Biochemist: Which surface of this virion structural protein does the binder cover? Here is the pair we start from.

Target: MKMGYGYEYPAAIIITDTSAHTGRFGKVHCLTDAEATFVAENITENGSATINGITMKASSEVCGVITSITLASGQVIAYFL

Starting binder, a 94-residue minibinder: FYIREPKKLDELVEDIFFFFKNLIKRFKKKGVPVDEDDFDEFEKEINEIQKEYEKEEKKAKDEKEQDRILQEAMEKVAKVLLKSQKKLMKKAKS

The predicted pose of the binder on its target:
Amino acid sequence: MKMGYGYEYPAAIIITDTSAHTGRFGKVHCLTDAEATFVAENITENGSATINGITMKASSEVCGVITSITLASGQVIAYFL
Amino acid sequence: FYIREPKKLDELVEDIFFFFKNLIKRFKKKGVPVDEDDFDEFEKEINEIQKEYEKEEKKAKDEKEQDRILQEAMEKVAKVLLKSQKKLMKKAKS
Repeated sequence: MKMGYGYEYPAAIIITDTSAHTGRFGKVHCLTDAEATFVAENITENGSATINGITMKASSEVCGVITSITLASGQVIAYFL
Repeated sequence: FYIREPKKLDELVEDIFFFFKNLIKRFKKKGVPVDEDDFDEFEKEINEIQKEYEKEEKKAKDEKEQDRILQEAMEKVAKVLLKSQKKLMKKAKS
């Protein structure tokens, strides 16, 4: 267990609603089956960093530099960089 | 940017123990009536799921059965995490 991350601030959030959640996330773990839209810094699609409507099974992990997460369905935990 | 499916339950469990323990520390700093007993209860429930997962994994005969057993265990872990977070949030409101 790593104790040195300075946990005065949340190291992660649990997302269960459909609102846009902005931040700087390094990993998103699906707690249920989920469908989500991500904005990621290291991907451009037609001038946009938005990755629409990805369907994910429970336990799947999305890794990268993610700046926004919006769920269409399901529940995830997102870890801050 | 990539997507992966972990093949080990303990990766998820380590992350959520770390998250939940630090959530309790933060709530204690704010004066919320939580303590180490709240983490111990959470840990006990997760450890029970891990024990059952390990027993079922040993019986698995192919990769499809291993994936099913892992998915079932992860669903149980998620339910405990969501339940336990709700309990802490209720304490924070009272």

Structural biologist: It covers a face built largely of strands. The binder's first strand pairs with target Glu61 and Cys63, while its first and third helices lie over target Ile14, His29, Leu31 and Ile77. Every structure and effect here comes from a prediction model, and real binding may differ.

Biochemist: What does K8P/L12S do?

Structural biologist: It is predicted to be strongly advantageous and becomes the working design. Binder Leu12, in the first helix, rested against target His29; serine hydrogen-bonds to both His29 and Ser59, which suggests a small polar group suits this spot. Pro8 only grazes Ser59 but may stiffen its loop. The pose shifts, bringing binder Pro6 against target Lys57, Ser59 and Ser60. The two mutations' shares cannot be separated.

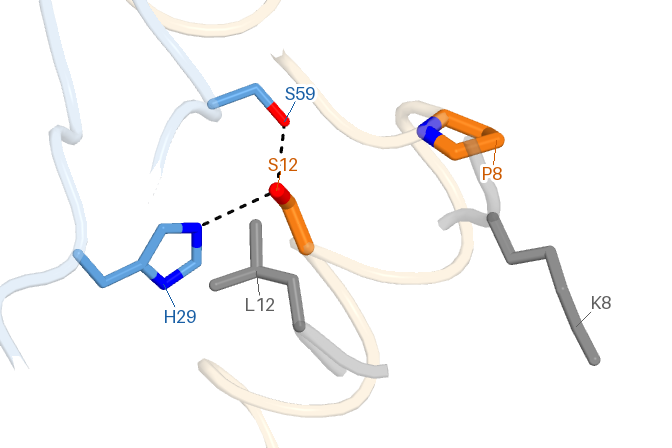
L12S and K8P near target His29 and Ser59, with old side chains gray, new ones orange and target residues blue. These views use one predicted model apiece and draw its polar contacts as dashes; the discussion ignores those that don't recur across predictions.

Biochemist: And I3K/K29Y/Q71K?

Structural biologist: By the model, this design is far less likely to bind. Binder Lys29 had leaned on target Tyr9, while binder Ile3 and Gln71 made only glancing contacts. The variant has no reliable placement on the target, so there are no new contacts to explain the loss.

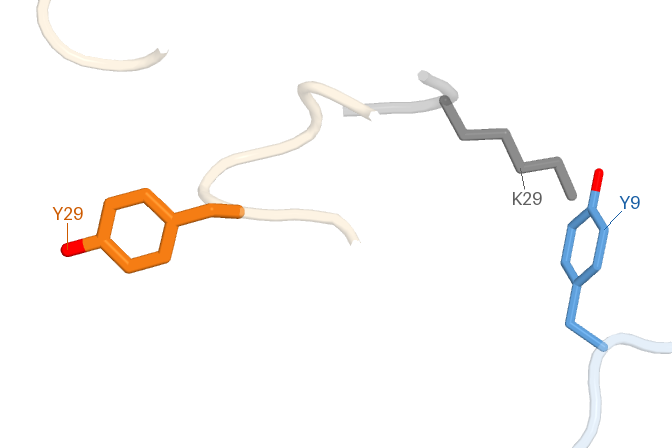
K29Y near target Tyr9, with the variant laid onto the earlier design's pose.

Biochemist: How about I3N/Q85L?

Structural biologist: The pair is predicted to be damaging. Leu85, in the third helix, gains contact with target Tyr9 and Ile14, but binder Tyr2 and Arg4 lose their backbone hydrogen bonds to target Cys63 and Glu61. Asparagine favors strands less than isoleucine does, so Asn3 may loosen that pairing.

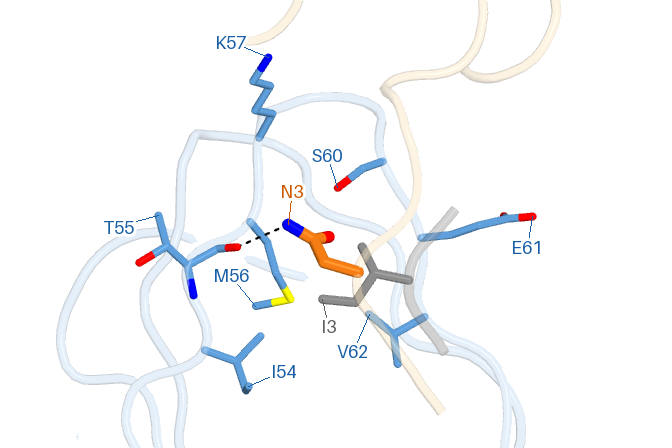
I3N among target residues including Ile54, Ser60, Glu61 and Val62.

Biochemist: What comes of K25R/Q71K/K93A?

Structural biologist: This design is more likely to bind, by the model, and takes over as the working design. In the third helix, Gln71 just brushed target Asp33, whereas the positive Lys71 forms a salt bridge with it. Arg25, in the first helix, keeps lysine's contact with target Tyr9 and adds a hydrogen bond. Position 93 stays clear of the target. The salt bridge plausibly helps, though Q71K was also part of the design that lost its placement.

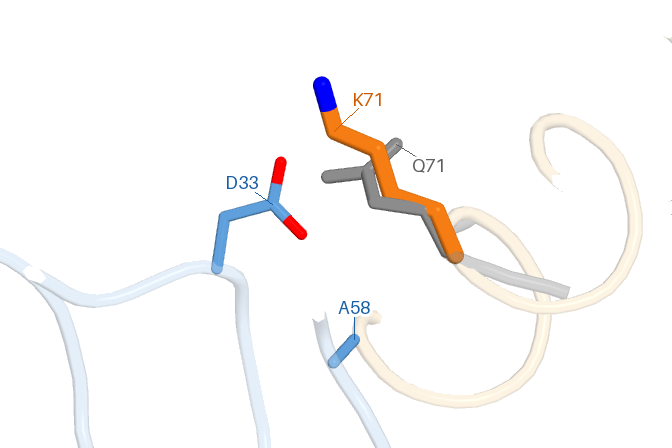
Q71K beside target Asp33 and Ala58.

Biochemist: What about D15Q/R25V/Q85F?

Structural biologist: These are predicted to be tolerated, and with no gain the working design stays. Binder Asp15 had a salt bridge to target Lys27 but sat near the negative Glu61. Neutral glutamine gives up both attraction and repulsion, hydrogen-bonding to Lys27 and Tyr79 instead, perhaps an even trade. Val25 touches target Tyr9 without a hydrogen bond, and Phe85 settles against target Ile14.

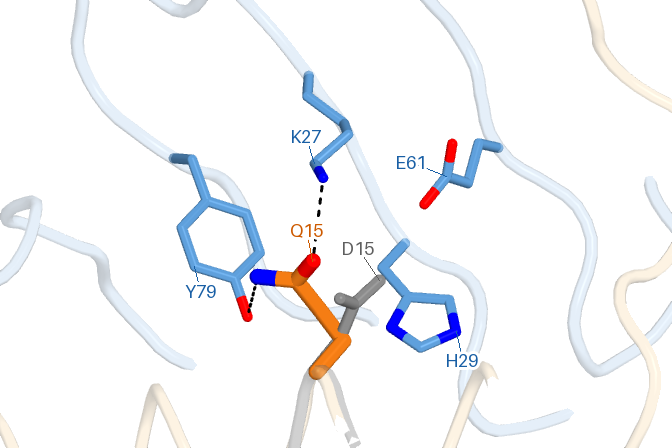
D15Q with target Lys27, His29, Glu61 and Tyr79.

Biochemist: And F19V/A78H?

Structural biologist: The prediction is severely damaging. Binder Phe19, in the first helix, covered a hydrophobic patch of target Ala12, Ile14 and Ile77, which the smaller valine still reaches. His78 adds contacts with target Thr32 and Gln75 to alanine's contact with Leu31. However, binder Lys7, Ser12 and Ile16 all leave target His29. Shrinking one side chain and enlarging the other may reseat the helices.

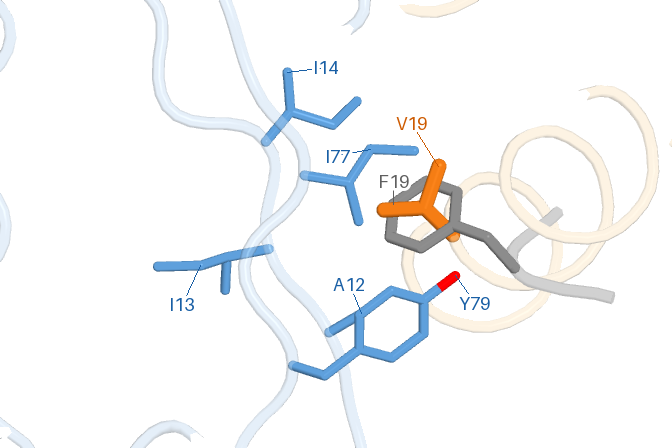
F19V over target Ala12, Ile13, Ile14, Ile77 and Tyr79.

Biochemist: Where does Y2R/R25M come out?

Structural biologist: About level, by the model, so it is not kept. Arg2 loses tyrosine's packing against target Cys63 but retains the backbone hydrogen bond, which needs no particular side chain. Met25 lets go of target Tyr9 at no apparent cost.

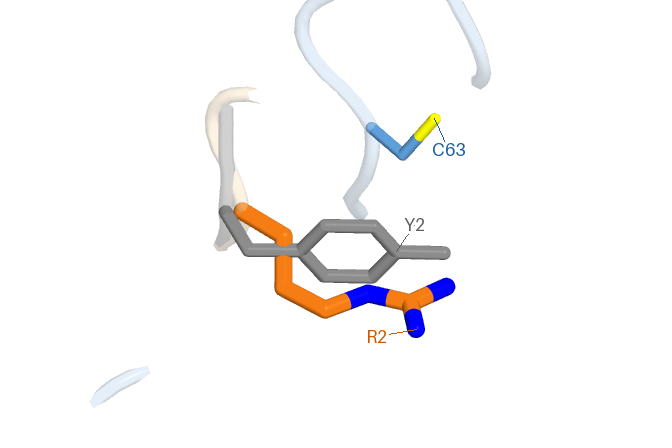
Y2R beside target Cys63.

Biochemist: How does F18Y/L70Y fare?

Structural biologist: The model makes binding much less likely. Binder Phe18 lay against target Tyr9 and Pro10, and tyrosine loses that hold. In the third helix, Tyr70 reaches target Ala58 as well as the Ser59 that leucine touched. Binder Lys7 loses its backbone pairing with Ser59, and Ser12 its bond to His29, so the larger ring may crowd that area, though F18Y could also be responsible.

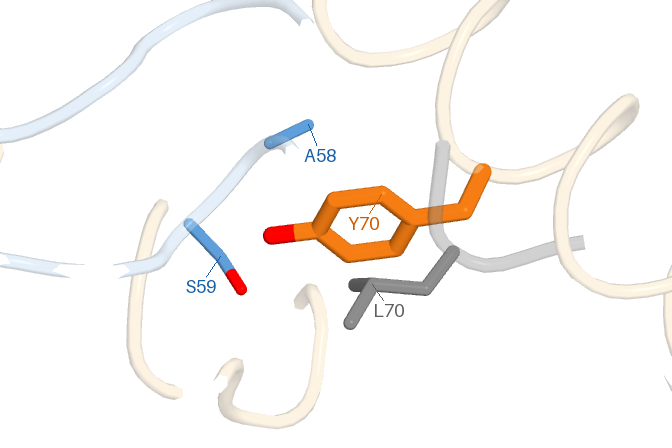
L70Y next to target Ala58 and Ser59.

Biochemist: And P6N/F19M/A78I?

Structural biologist: That combination is predicted to be highly damaging. Asn6 trades proline's fit against target Lys57, Ser59 and Ser60 for a backbone hydrogen bond to Ser59. Met19 keeps target Ala12 and Ile77 but misses Ile14, and the bulkier Ile78 extends from target Leu31 to Gln75. A floppier loop, a less well covered patch or crowding could each contribute.

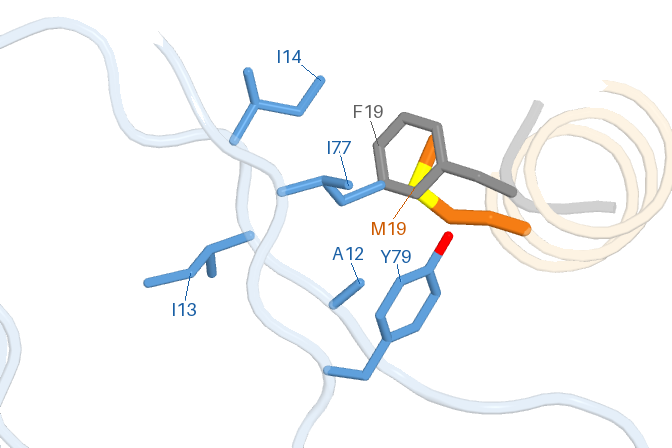
F19M with target Ala12, Ile13, Ile14, Ile77 and Tyr79.

Biochemist: What is the effect of Y2H/R25K?

Structural biologist: It is predicted to be tolerated, leaving the working design as it is. His2 preserves both the packing and the backbone bond with target Cys63. Lys25 and binder Phe18 lose touch with target Tyr9. Since returning to lysine costs nothing evident, Arg25 probably was not the main source of the earlier gain.

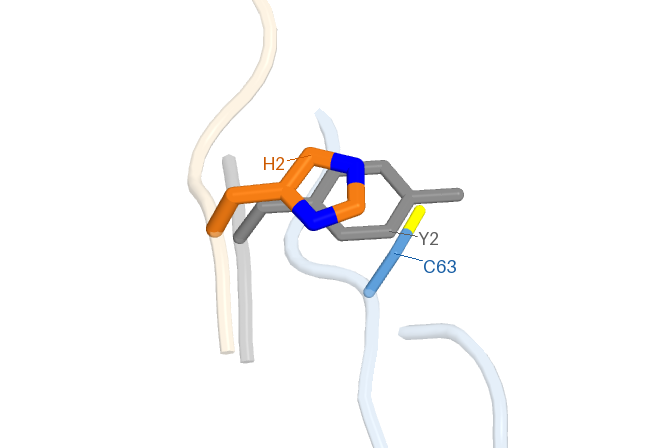
Y2H beside target Cys63.

Biochemist: How about I16R/F19A/R25H?

Structural biologist: Binding becomes far less likely, by the model. In the first helix, Ile16 nestled against target His29 and Leu31, but the long, charged arginine finds no lasting partner. Ala19 keeps target Ile14 and Ile77 while losing Ala12, and His25 leaves target Tyr9. Binder Ser12 also loses its hydrogen bonds. Position 25 has been forgiving, so the lost hydrophobic cover at 16 and 19 is the likelier cause.

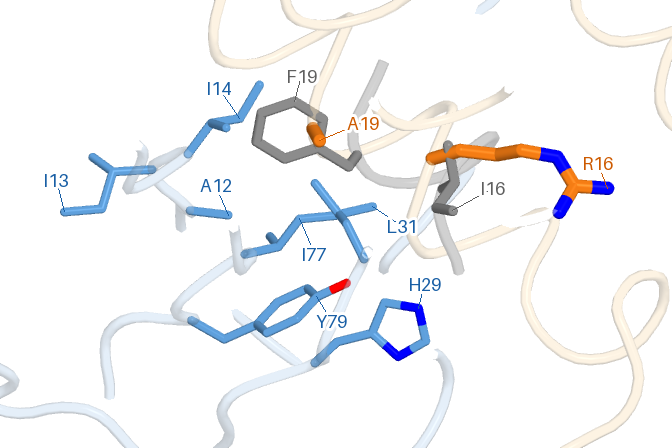
F19A and I16R near target Ala12, Ile14, His29, Leu31 and Ile77.

Biochemist: And P6A/K7E/R26Y?

Structural biologist: A large loss: the set is predicted to be damaging. Binder Lys7, in the loop after the strand, paired its backbone with target Ser59, touched His29 and formed a salt bridge with Glu61. Glu7 retains only a backbone bond to Ser59, and Glu61 may repel it. Ala6 swaps proline's packing for a backbone bond to target Ser60. Tyr26 reaches target Tyr9, where arginine only skimmed the residues next to it, but that evidently does not compensate.

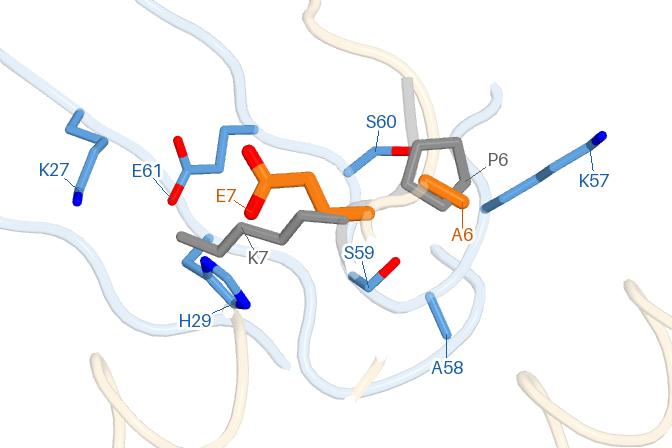
K7E and P6A near target Lys27, His29, Lys57, Ser59, Ser60 and Glu61.

Biochemist: What happens with Y2R/R4L/M74E?

Structural biologist: This design is much less likely to bind, by the model, which cannot place it with any certainty. Y2R was tolerated earlier, so suspicion falls on the others. Leucine cannot reproduce binder Arg4's salt bridge to target Glu61. Met74, in the third helix, sat against target Leu31, Ala58 and Ser59, where burying a glutamate would probably be costly.

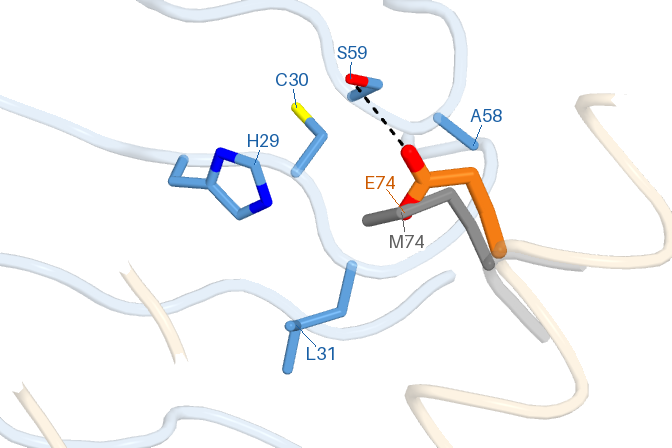
M74E with target His29, Cys30, Leu31, Ala58 and Ser59.

Biochemist: And S12F/R26H?

Structural biologist: It is predicted to be very damaging. Phe12 contacts target His29, Leu31 and Ser59 but cannot make serine's side-chain hydrogen bonds, and binder Pro6 comes away from Ser59 and Ser60. His26 loses only faint contacts. Together with the starting leucine, this suggests that bulk at 12 keeps the loop from settling.

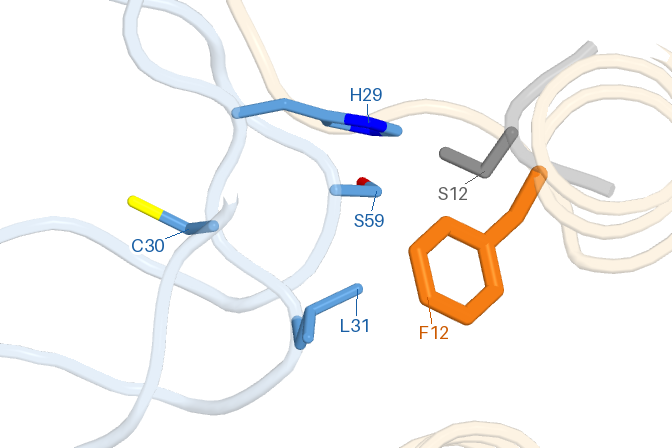
S12F against target His29, Cys30, Leu31 and Ser59.

Biochemist: What does F1L/R25M give?

Structural biologist: No real predicted change, so it is not carried forward. At the binder's tip, Leu1 occupies the same hydrophobic pocket as phenylalanine, lined by target Phe38, Ala40, Ile51, Val62 and Ile66. An aromatic ring seems unnecessary there. Met25 touches target Tyr9 this time, without arginine's hydrogen bond.

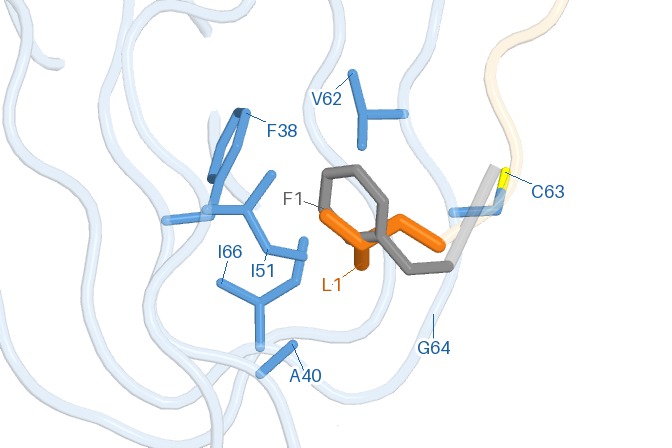
F1L among target Phe38, Ala40, Ile51, Val62 and Ile66.

Biochemist: How about K7L/D15K?

Structural biologist: The model finds this tolerated, and the working design stands. Leu7 keeps the backbone bonds to target Ser59 but loses the salt bridge to Glu61. Lys15 picks up that bridge, although it now sits near the positive target Lys27 that aspartate attracted. One mutation may be covering for the other.

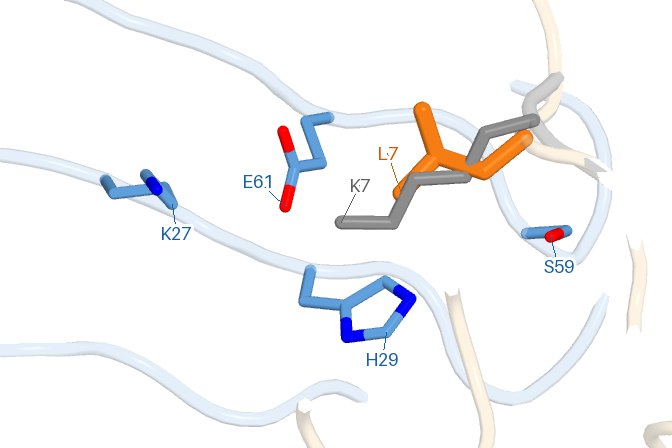
K7L with target Lys27, His29, Ser59 and Glu61.

Biochemist: And F1M/I16S/N22L?

Structural biologist: Binding is about as likely as before, by the model, and these are not adopted. Met1 fills the same pocket as phenylalanine. Ser16 gives up isoleucine's fit against target His29 and Leu31, and Leu22 touches target Ala11 where asparagine touched Tyr9. Binder Ser12 loses its bond to His29, while binder Asp15 gains contact with His29 and Tyr79. So neither Ile16 nor that bond appears indispensable.

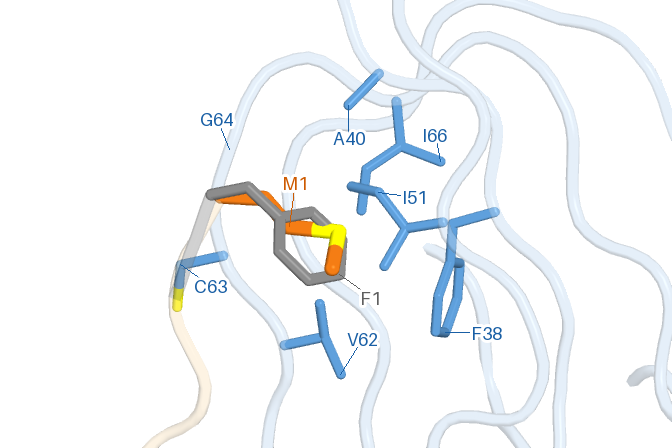
F1M among target Phe38, Ala40, Ile51, Val62 and Ile66.

Biochemist: Which design is best overall?

Structural biologist: The one carrying K8P/L12S/K25R/Q71K/K93A. It is far more likely to bind than the start, by the model, and its interface is predicted with confidence.

Its sequence: FYIREPKPLDESVEDIFFFFKNLIRRFKKKGVPVDEDDFDEFEKEINEIQKEYEKEEKKAKDEKEQDRILKEAMEKVAKVLLKSQKKLMKKAAS

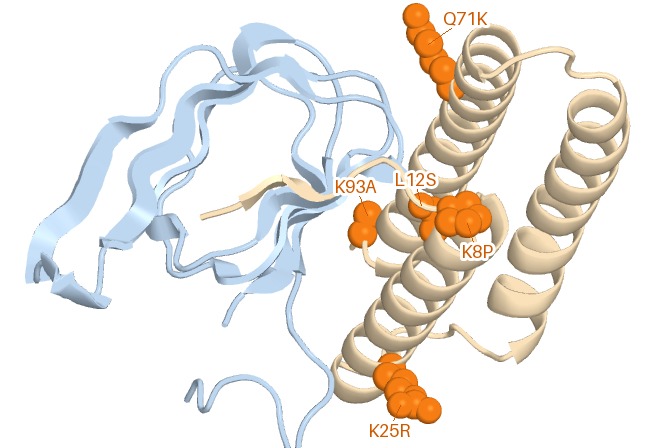
The final complex, with the target pale blue, the binder pale orange and side chains that differ from the start as orange spheres.

Biochemist: So what does this target want from a binder?

Structural biologist: The predictions favor a strand paired with target Glu61 and Cys63, headed by a hydrophobic residue: phenylalanine, leucine or methionine at binder position 1. They favor proline at 6 and 8 and a small polar serine at 12, near target His29 and Ser59. Positive side chains suit the target's acids, with Arg4 and Lys7 (or Lys15) facing Glu61 and Lys71 facing Asp33. Hydrophobic cover comes from binder Phe19 over target Ala12, Ile14 and Ile77, and from Met74 and a small Ala78 at target Leu31. Binder positions 2, 15 and 25 accept varied side chains.

The predictions argue against replacing Ile3 with a polar residue or Phe19 with a smaller one, adding bulk at 12, 70 or 78, and putting an acid at 7 or 74. Those mutations all came in combinations, so each warning is an inference.